Nanobody mutations against a DUF3768 domain-containing protein

The starting design is a 122-residue nanobody (VHH): AVQLQASGGGFVQPGGSLRLSCAASGFTTPPDSIGWFRQAPGKEREFVSYIRSSDGSTYYEDSVKGRFTISRDNSKNTVYLQMNSLRAEDTATYYCAALALDYTTGRLTTYWGQGTQVTVSS

Its target comes from a bacterial DUF3768 domain-containing protein: MESQSDDACLQSTQDRKLRIRELNDALRKGRGQGQLFVTPGVIDLANGALPDIVVMVSEFDEFTEENDPHGEHDFGAFTYRGEKLFWKIDYYDRSLQAGSDDPADDAVTMRVLTIMLAREY

All structures and outcomes here are computed predictions, plausible but untested by experiment. Residues are numbered sequentially along each chain, not by an antibody scheme.

The binder's CDR1 and CDR2 gather around a target helix bearing Pro51, Asp52 and Val55. CDR3 forms backbone hydrogen bonds with a target strand at Leu36 and Val38, and also covers the target's helical Ile43 and Leu50. In the binder's framework, Glu44 makes a salt bridge with target Arg31. Each candidate is built on and compared with the template, meaning the best design so far.

1. Binder Leu101, in CDR3, rests against target Ile43 and Leu50. With L101Y, is the nanobody expected to bind the target better or worse than the template does? Prediction: Far worse. The candidate has no reliable bound pose, so its contacts cannot be described. Tyrosine is probably too bulky and polar for this aliphatic patch.

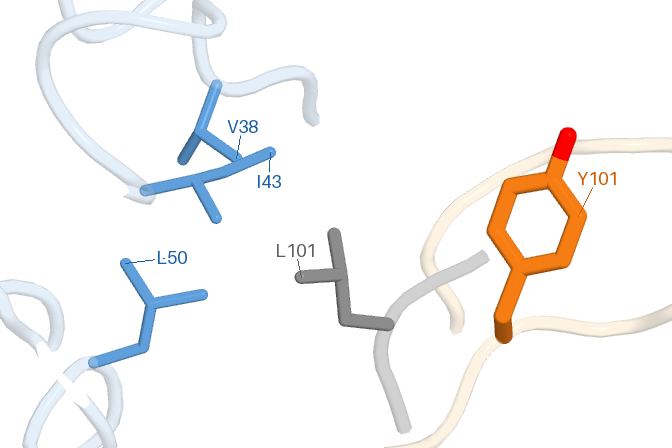
L101Y overlaid on the template's pose, with the old side chain in gray, the new one in orange, and target Val38, Ile43 and Leu50 in blue. These views use one predicted model apiece and draw its polar contacts as dashes; only those that persist from model to model count as bonds in the text.

2. Binder Ser33, in CDR1, touches target Pro51. Is the S33L candidate expected to be the better binder? Prediction: No, it is far worse. Leu33 still meets the proline, but binder Leu99 loses its contact there, and binder Ser54 leaves target Gly48. The larger side chain may wedge the surfaces apart.

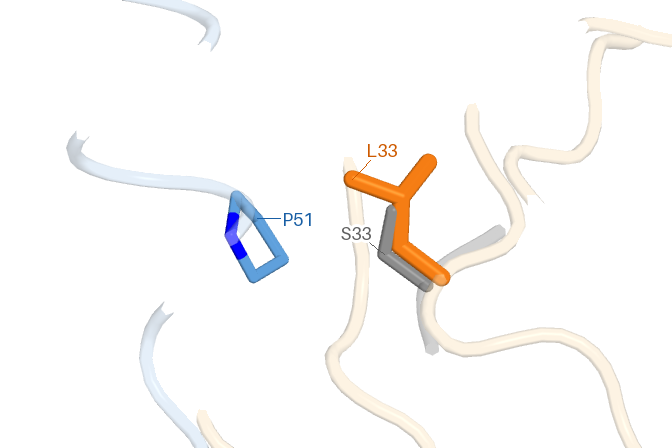
S33L beside target Pro51.

3. Binder Leu108, in CDR3, lies against target Leu36 and Val38 and shares a backbone hydrogen bond with Leu36. Is L108R tolerated without loss of affinity? Prediction: No, modelled affinity falls sharply. No dependable pose emerges, plausibly because a charged group is costly to bury among these hydrophobic residues.

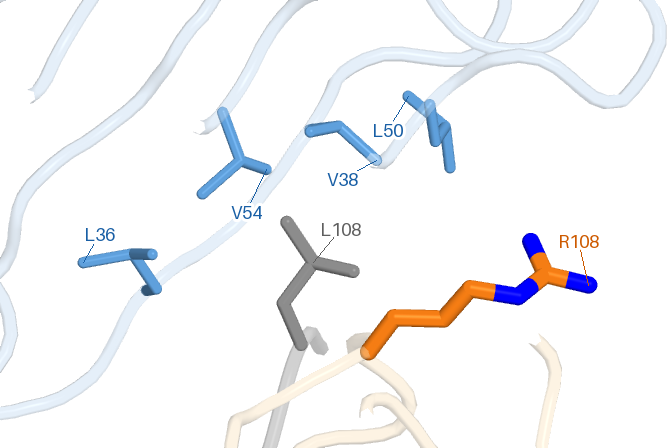
L108R overlaid on the template's pose, with target Leu36, Val38, Leu50 and Val54.

4. Binder Asp32, in CDR1, contacts target Pro51. How does D32K affect the bound state? Prediction: It is strongly destabilised, and the binder cannot be placed with confidence. The charge reversal may be responsible, though a contact with uncharged proline does not explain why.

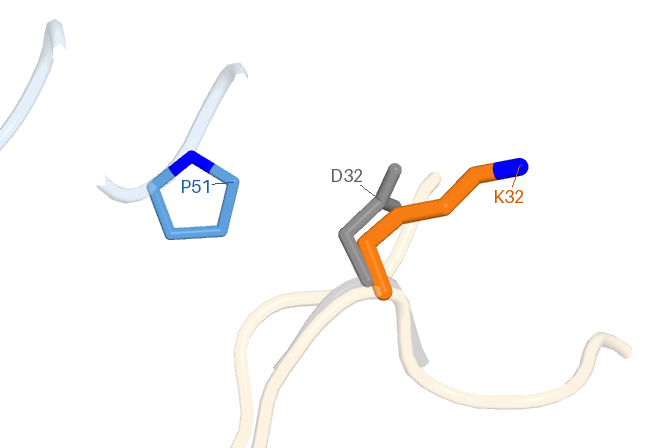
D32K overlaid on the template's pose, near target Pro51.

5. Binder Tyr50, in CDR2, leans on target Pro51 and Val55 and hydrogen-bonds to target Asp52. Does Y50K strengthen or weaken binding? Prediction: Binding is expected to be much weaker, and the pose is uncertain. Lysine could in principle pair with the aspartate, but its flexible chain probably cannot replace the ring's packing, whether against the target or within the binder.

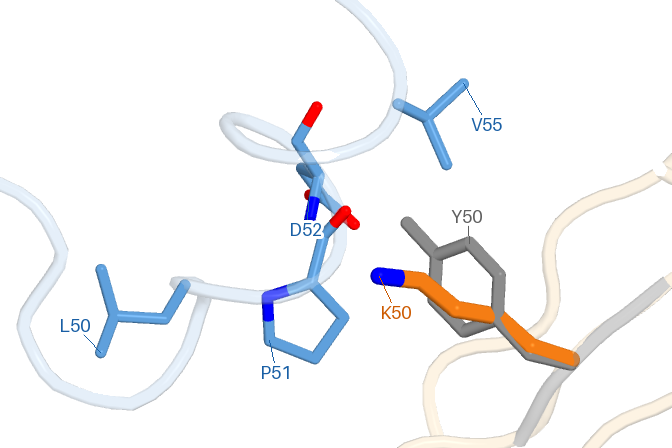
Y50K overlaid on the template's pose, with target Leu50, Pro51, Asp52 and Val55.

6. Binder Ser33 offers target Pro51 a small, polar side chain. Does S33A make a better binder? Prediction: Yes, computed binding improves. Ala33 keeps the proline contact. Taken with the leucine result, this suggests a tight space that suits a methyl group, with no hydroxyl to strip of water. S33A joins the template.

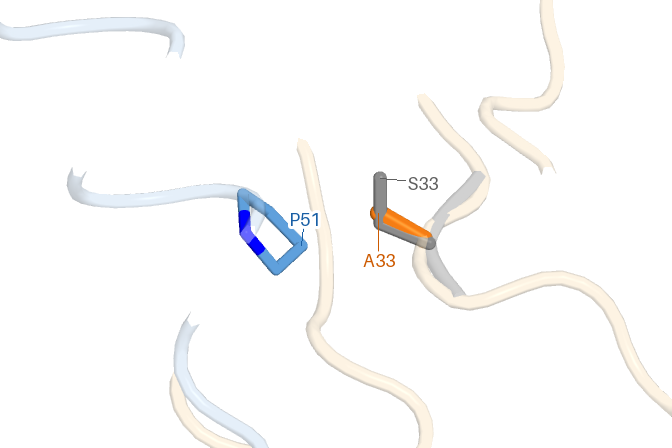
S33A beside target Pro51.

7. In the binder's CDR3, Thr105 grazes target Phe37, and Gly106 makes a backbone hydrogen bond with target Val38. Does affinity hold up under T105V/G106D? Prediction: No, a large loss is expected, with no trustworthy pose. Glycine may allow a backbone shape needed to pair with the strand, but neither mutation is tested alone.

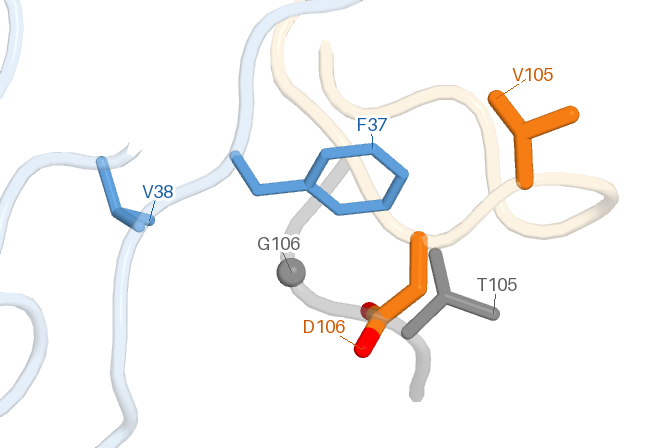
T105V/G106D overlaid on the template's pose, with target Phe37 and Val38.

8. In CDR2, binder Arg52 touches target Ala49 and Pro51 and forms a salt bridge with target Asp52. Binder Tyr59, which meets target Val55 in the starting design, has no steady contact in this template. What does R52G/Y59H do to the bound state? Prediction: It is stabilised. Gly52 only brushes Pro51, while His59 sits against Pro51, Asp52 and Val55 and hydrogen-bonds to the aspartate. Binder Tyr50 loses its contacts with those residues, and binder Leu101 gains target Val38. Removing the arginine may let the helix settle against the histidine, though the credit belongs to the pair. Both mutations are carried forward.

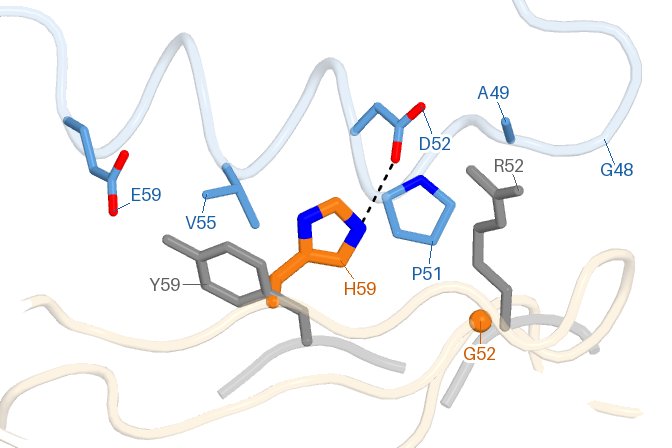
R52G/Y59H with target Gly48, Ala49, Pro51, Asp52, Val55 and Glu59.

9. Binder Gly52 now makes only glancing contact with target Pro51. Is binding better or worse with G52D? Prediction: Worse. The new aspartate reaches target Gly48 and binder Tyr50 returns to the helix, but binder Ala33, Glu44 and Ser54 lose their packing against target Pro51, Arg31 and Gly48, respectively. Added bulk, or a negative charge in the vicinity of the target's own Asp52, may shift the binder.

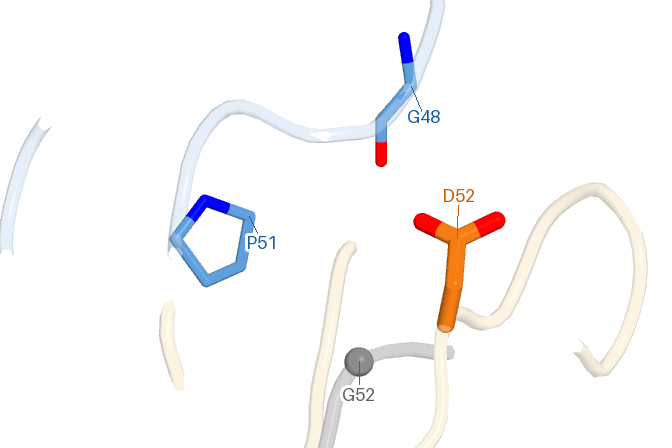
G52D with target Gly48 and Pro51.

10. Binder Thr29 and Pro30, in CDR1, have no lasting contact with the target. Is the T29G/P30S candidate the better binder? Prediction: No, it is comparable. Neither new residue engages the target, which probably explains the lack of effect. The template stays as it is.

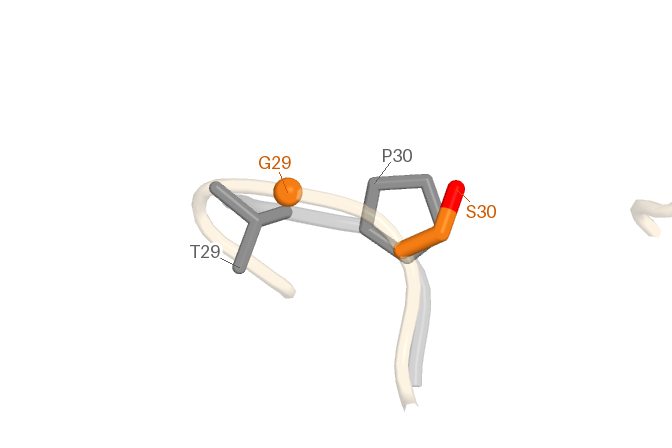
T29G/P30S, with no target residue close enough to draw.

11. Binder His59 contacts target Pro51, Asp52 and Val55, while binder Arg107, in CDR3, lies along target Gln35 and Phe37. Is H59R/R107N tolerated without loss of affinity? Prediction: No, computed affinity drops. Arg59 forms a salt bridge with Asp52 but lacks the histidine's packing, and Asn107 keeps only Phe37. Among other shifts, binder Arg45 comes near the like-charged target Arg31. The salt bridge seems not to repay the lost packing, although either mutation could be the cause.

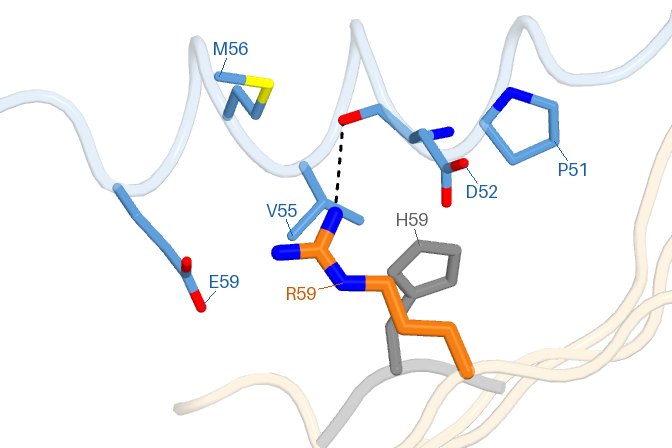
H59R with target Pro51, Asp52, Val55, Met56 and Glu59.

12. In this template, binder Leu108 touches target Leu36, Val38 and Leu50 and has its backbone bond to Leu36. How would you characterise the effect of L108T on the bound state? Prediction: It is greatly destabilised. Thr108 keeps the backbone bond but packs against Leu36 alone, and binder His59 loses its hydrogen bond to target Asp52. Threonine is probably too short and polar to fill the hydrophobic site.

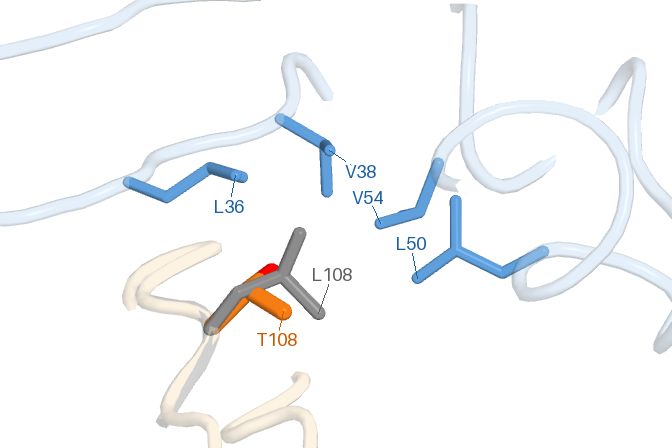
L108T with target Leu36, Val38, Leu50 and Val54.

13. The same binder Leu108 spans target Leu36, Val38 and Leu50 with a branched aliphatic chain. Does the L108W candidate bind the target better or worse than the template does? Prediction: Far worse. Trp108 retains the backbone bond and touches target Leu36, Phe37, Val38 and Val54, but not Leu50. Binder His59 loses packing against target Pro51 and Asp52, as does binder Glu44 against target Arg31. The large ring appears to fit only by disturbing the rest of the interface.

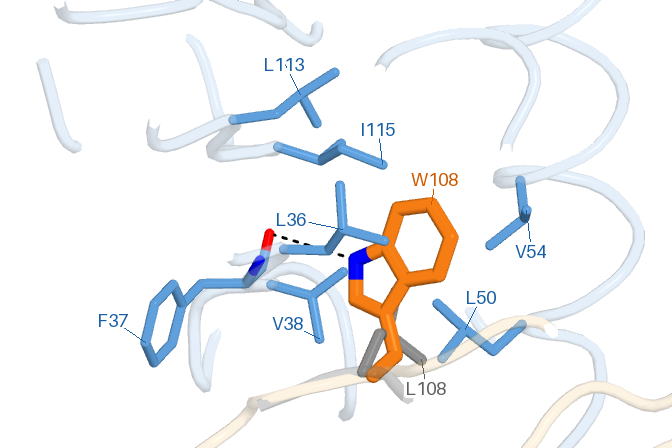
L108W with nearby target residues, including Leu36, Phe37, Val38, Leu50 and Val54.

14. Binder Leu101 now sits among target Val38, Ile43 and Leu50. Is L101F expected to give a better binder? Prediction: No, a worse one. Phe101 reaches the same residues, and binder Tyr50 and Leu99 gain target Pro51. However, binder His59 loses packing against target Pro51 and Asp52, and binder Ser54 leaves target Gly48. As with tyrosine, an aromatic ring may take up too much room, though the penalty here is milder.

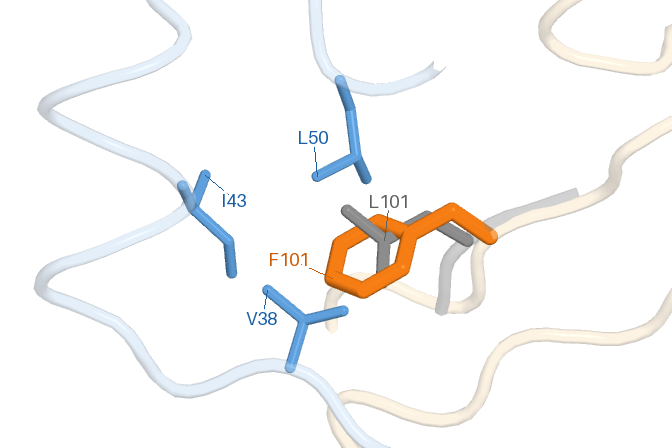
L101F with target Val38, Ile43 and Leu50.

15. Binder His59 combines packing against target Pro51, Asp52 and Val55 with a hydrogen bond to the aspartate. Can H59M be made at no cost in affinity? Prediction: No, modelled affinity declines. Met59 touches only Asp52, without the hydrogen bond. Binder Tyr50 and Leu99 pick up helix contacts, while binder Glu44, Ser54 and Leu101 each lose some packing. This single mutation suggests that histidine's compact, hydrogen-bonding ring matters in its own right.

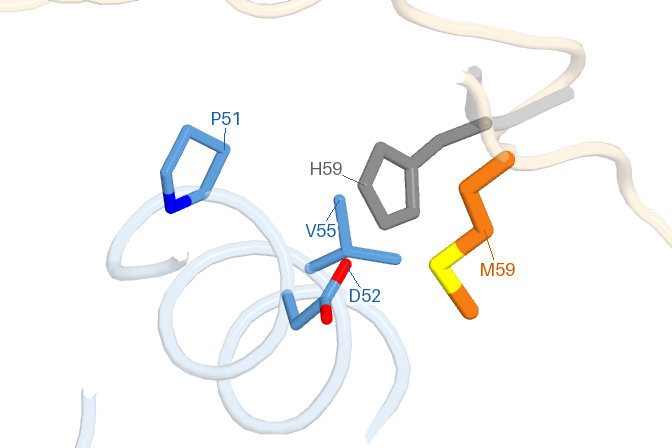
H59M with target Pro51, Asp52 and Val55.

16. In CDR2, binder Ser54 touches Gly48 in a target loop, and binder Asp55 lies near the like-charged target Asp52. How does the bound state respond to S54D/D55M? Prediction: It is destabilised. Neither new residue holds a steady contact, and binder His59 slips from target Pro51 and Val55. Any relief of charge repulsion seems outweighed by lost packing, but the two mutations cannot be judged separately.

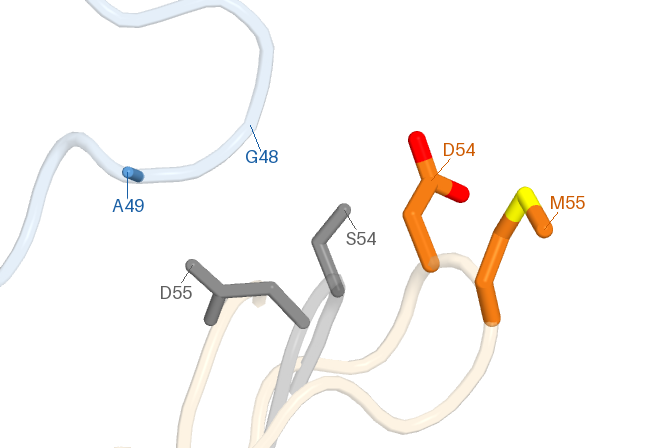
S54D/D55M with target Gly48 and Ala49.

17. Binder Asp32 only just reaches target Pro51 in the current template. With D32E, is the nanobody expected to hold the target more or less tightly than the template does? Prediction: More tightly. Glu32 rests against the proline, although binder Leu101 gives up target Val38. The extra methylene probably supplies reach while preserving the negative charge, which the similarly long lysine reverses. D32E joins the template.

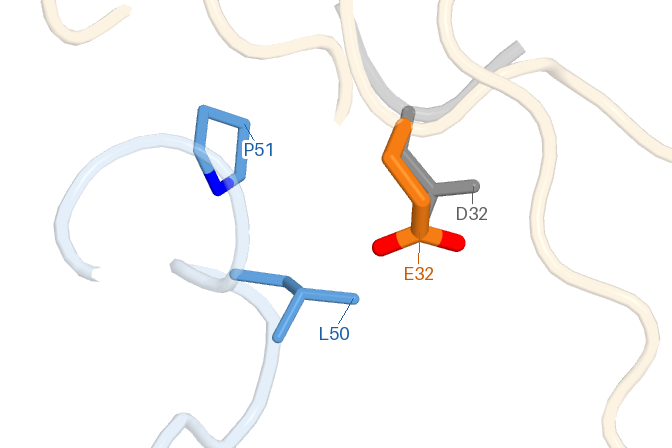
D32E with target Leu50 and Pro51.

18. Binder Thr29, in CDR1, still has no consistent partner on the target. Is the T29G candidate the better binder? Prediction: No, computed binding is about equal. Gly29 makes no steady contact either, so this side chain probably contributes little to the interface. The template is unchanged.

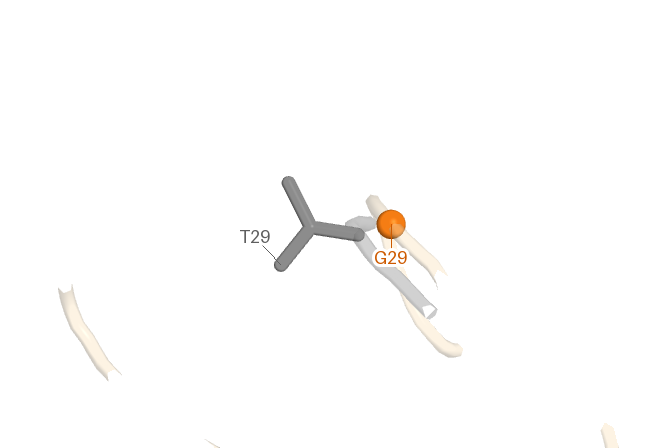
T29G, with no target residue near enough to show.

The best design overall carries D32E/S33A/R52G/Y59H. It is predicted to bind far better than the starting design, and its interface is modelled with confidence.

Final sequence: AVQLQASGGGFVQPGGSLRLSCAASGFTTPPEAIGWFRQAPGKEREFVSYIGSSDGSTHYEDSVKGRFTISRDNSKNTVYLQMNSLRAEDTATYYCAALALDYTTGRLTTYWGQGTQVTVSS

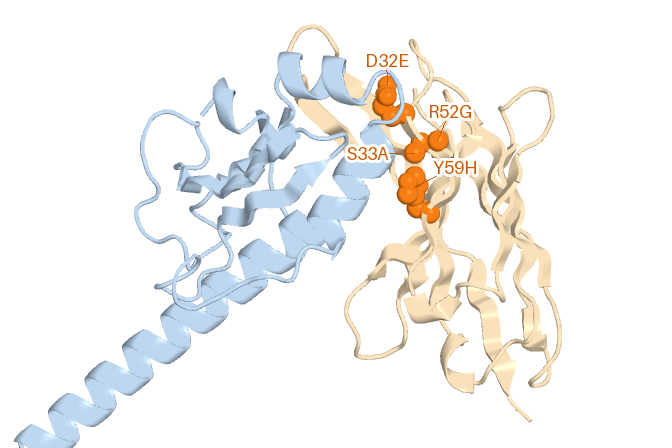
The whole final complex, with the target in pale blue, the binder in pale orange, and side chains that differ from the start as orange spheres.

The predictions favor a binder that holds both the target's strand and the helix around its Pro51. At the strand, binder Gly106 and Leu108 supply backbone hydrogen bonds, and binder Arg107 lies over target Gln35 and Phe37. The adjoining hydrophobic surface prefers leucine at binder positions 101 and 108 to every replacement tried. Aromatic rings at either position, and threonine or arginine at 108, all weaken predicted binding. Binder Thr105, Gly106 and Arg107 are best kept, though the evidence comes from paired mutations.

At the helix, the predictions favor glutamate at binder position 32 for its reach, a small nonpolar alanine at 33, and glycine at 52 together with histidine at 59, which both packs and hydrogen-bonds to target Asp52. Binder Ser54 adds a contact with the neighbouring loop. Changes to avoid in the binder include lysine at 32 or 50, leucine at 33, aspartate at 52 and methionine at 59, whereas positions 29 and 30 appear tolerant. Several poorer candidates gain a salt bridge or restore the contacts of binder Tyr50, so a new contact seems worthwhile only when the fit at both helix and strand is preserved.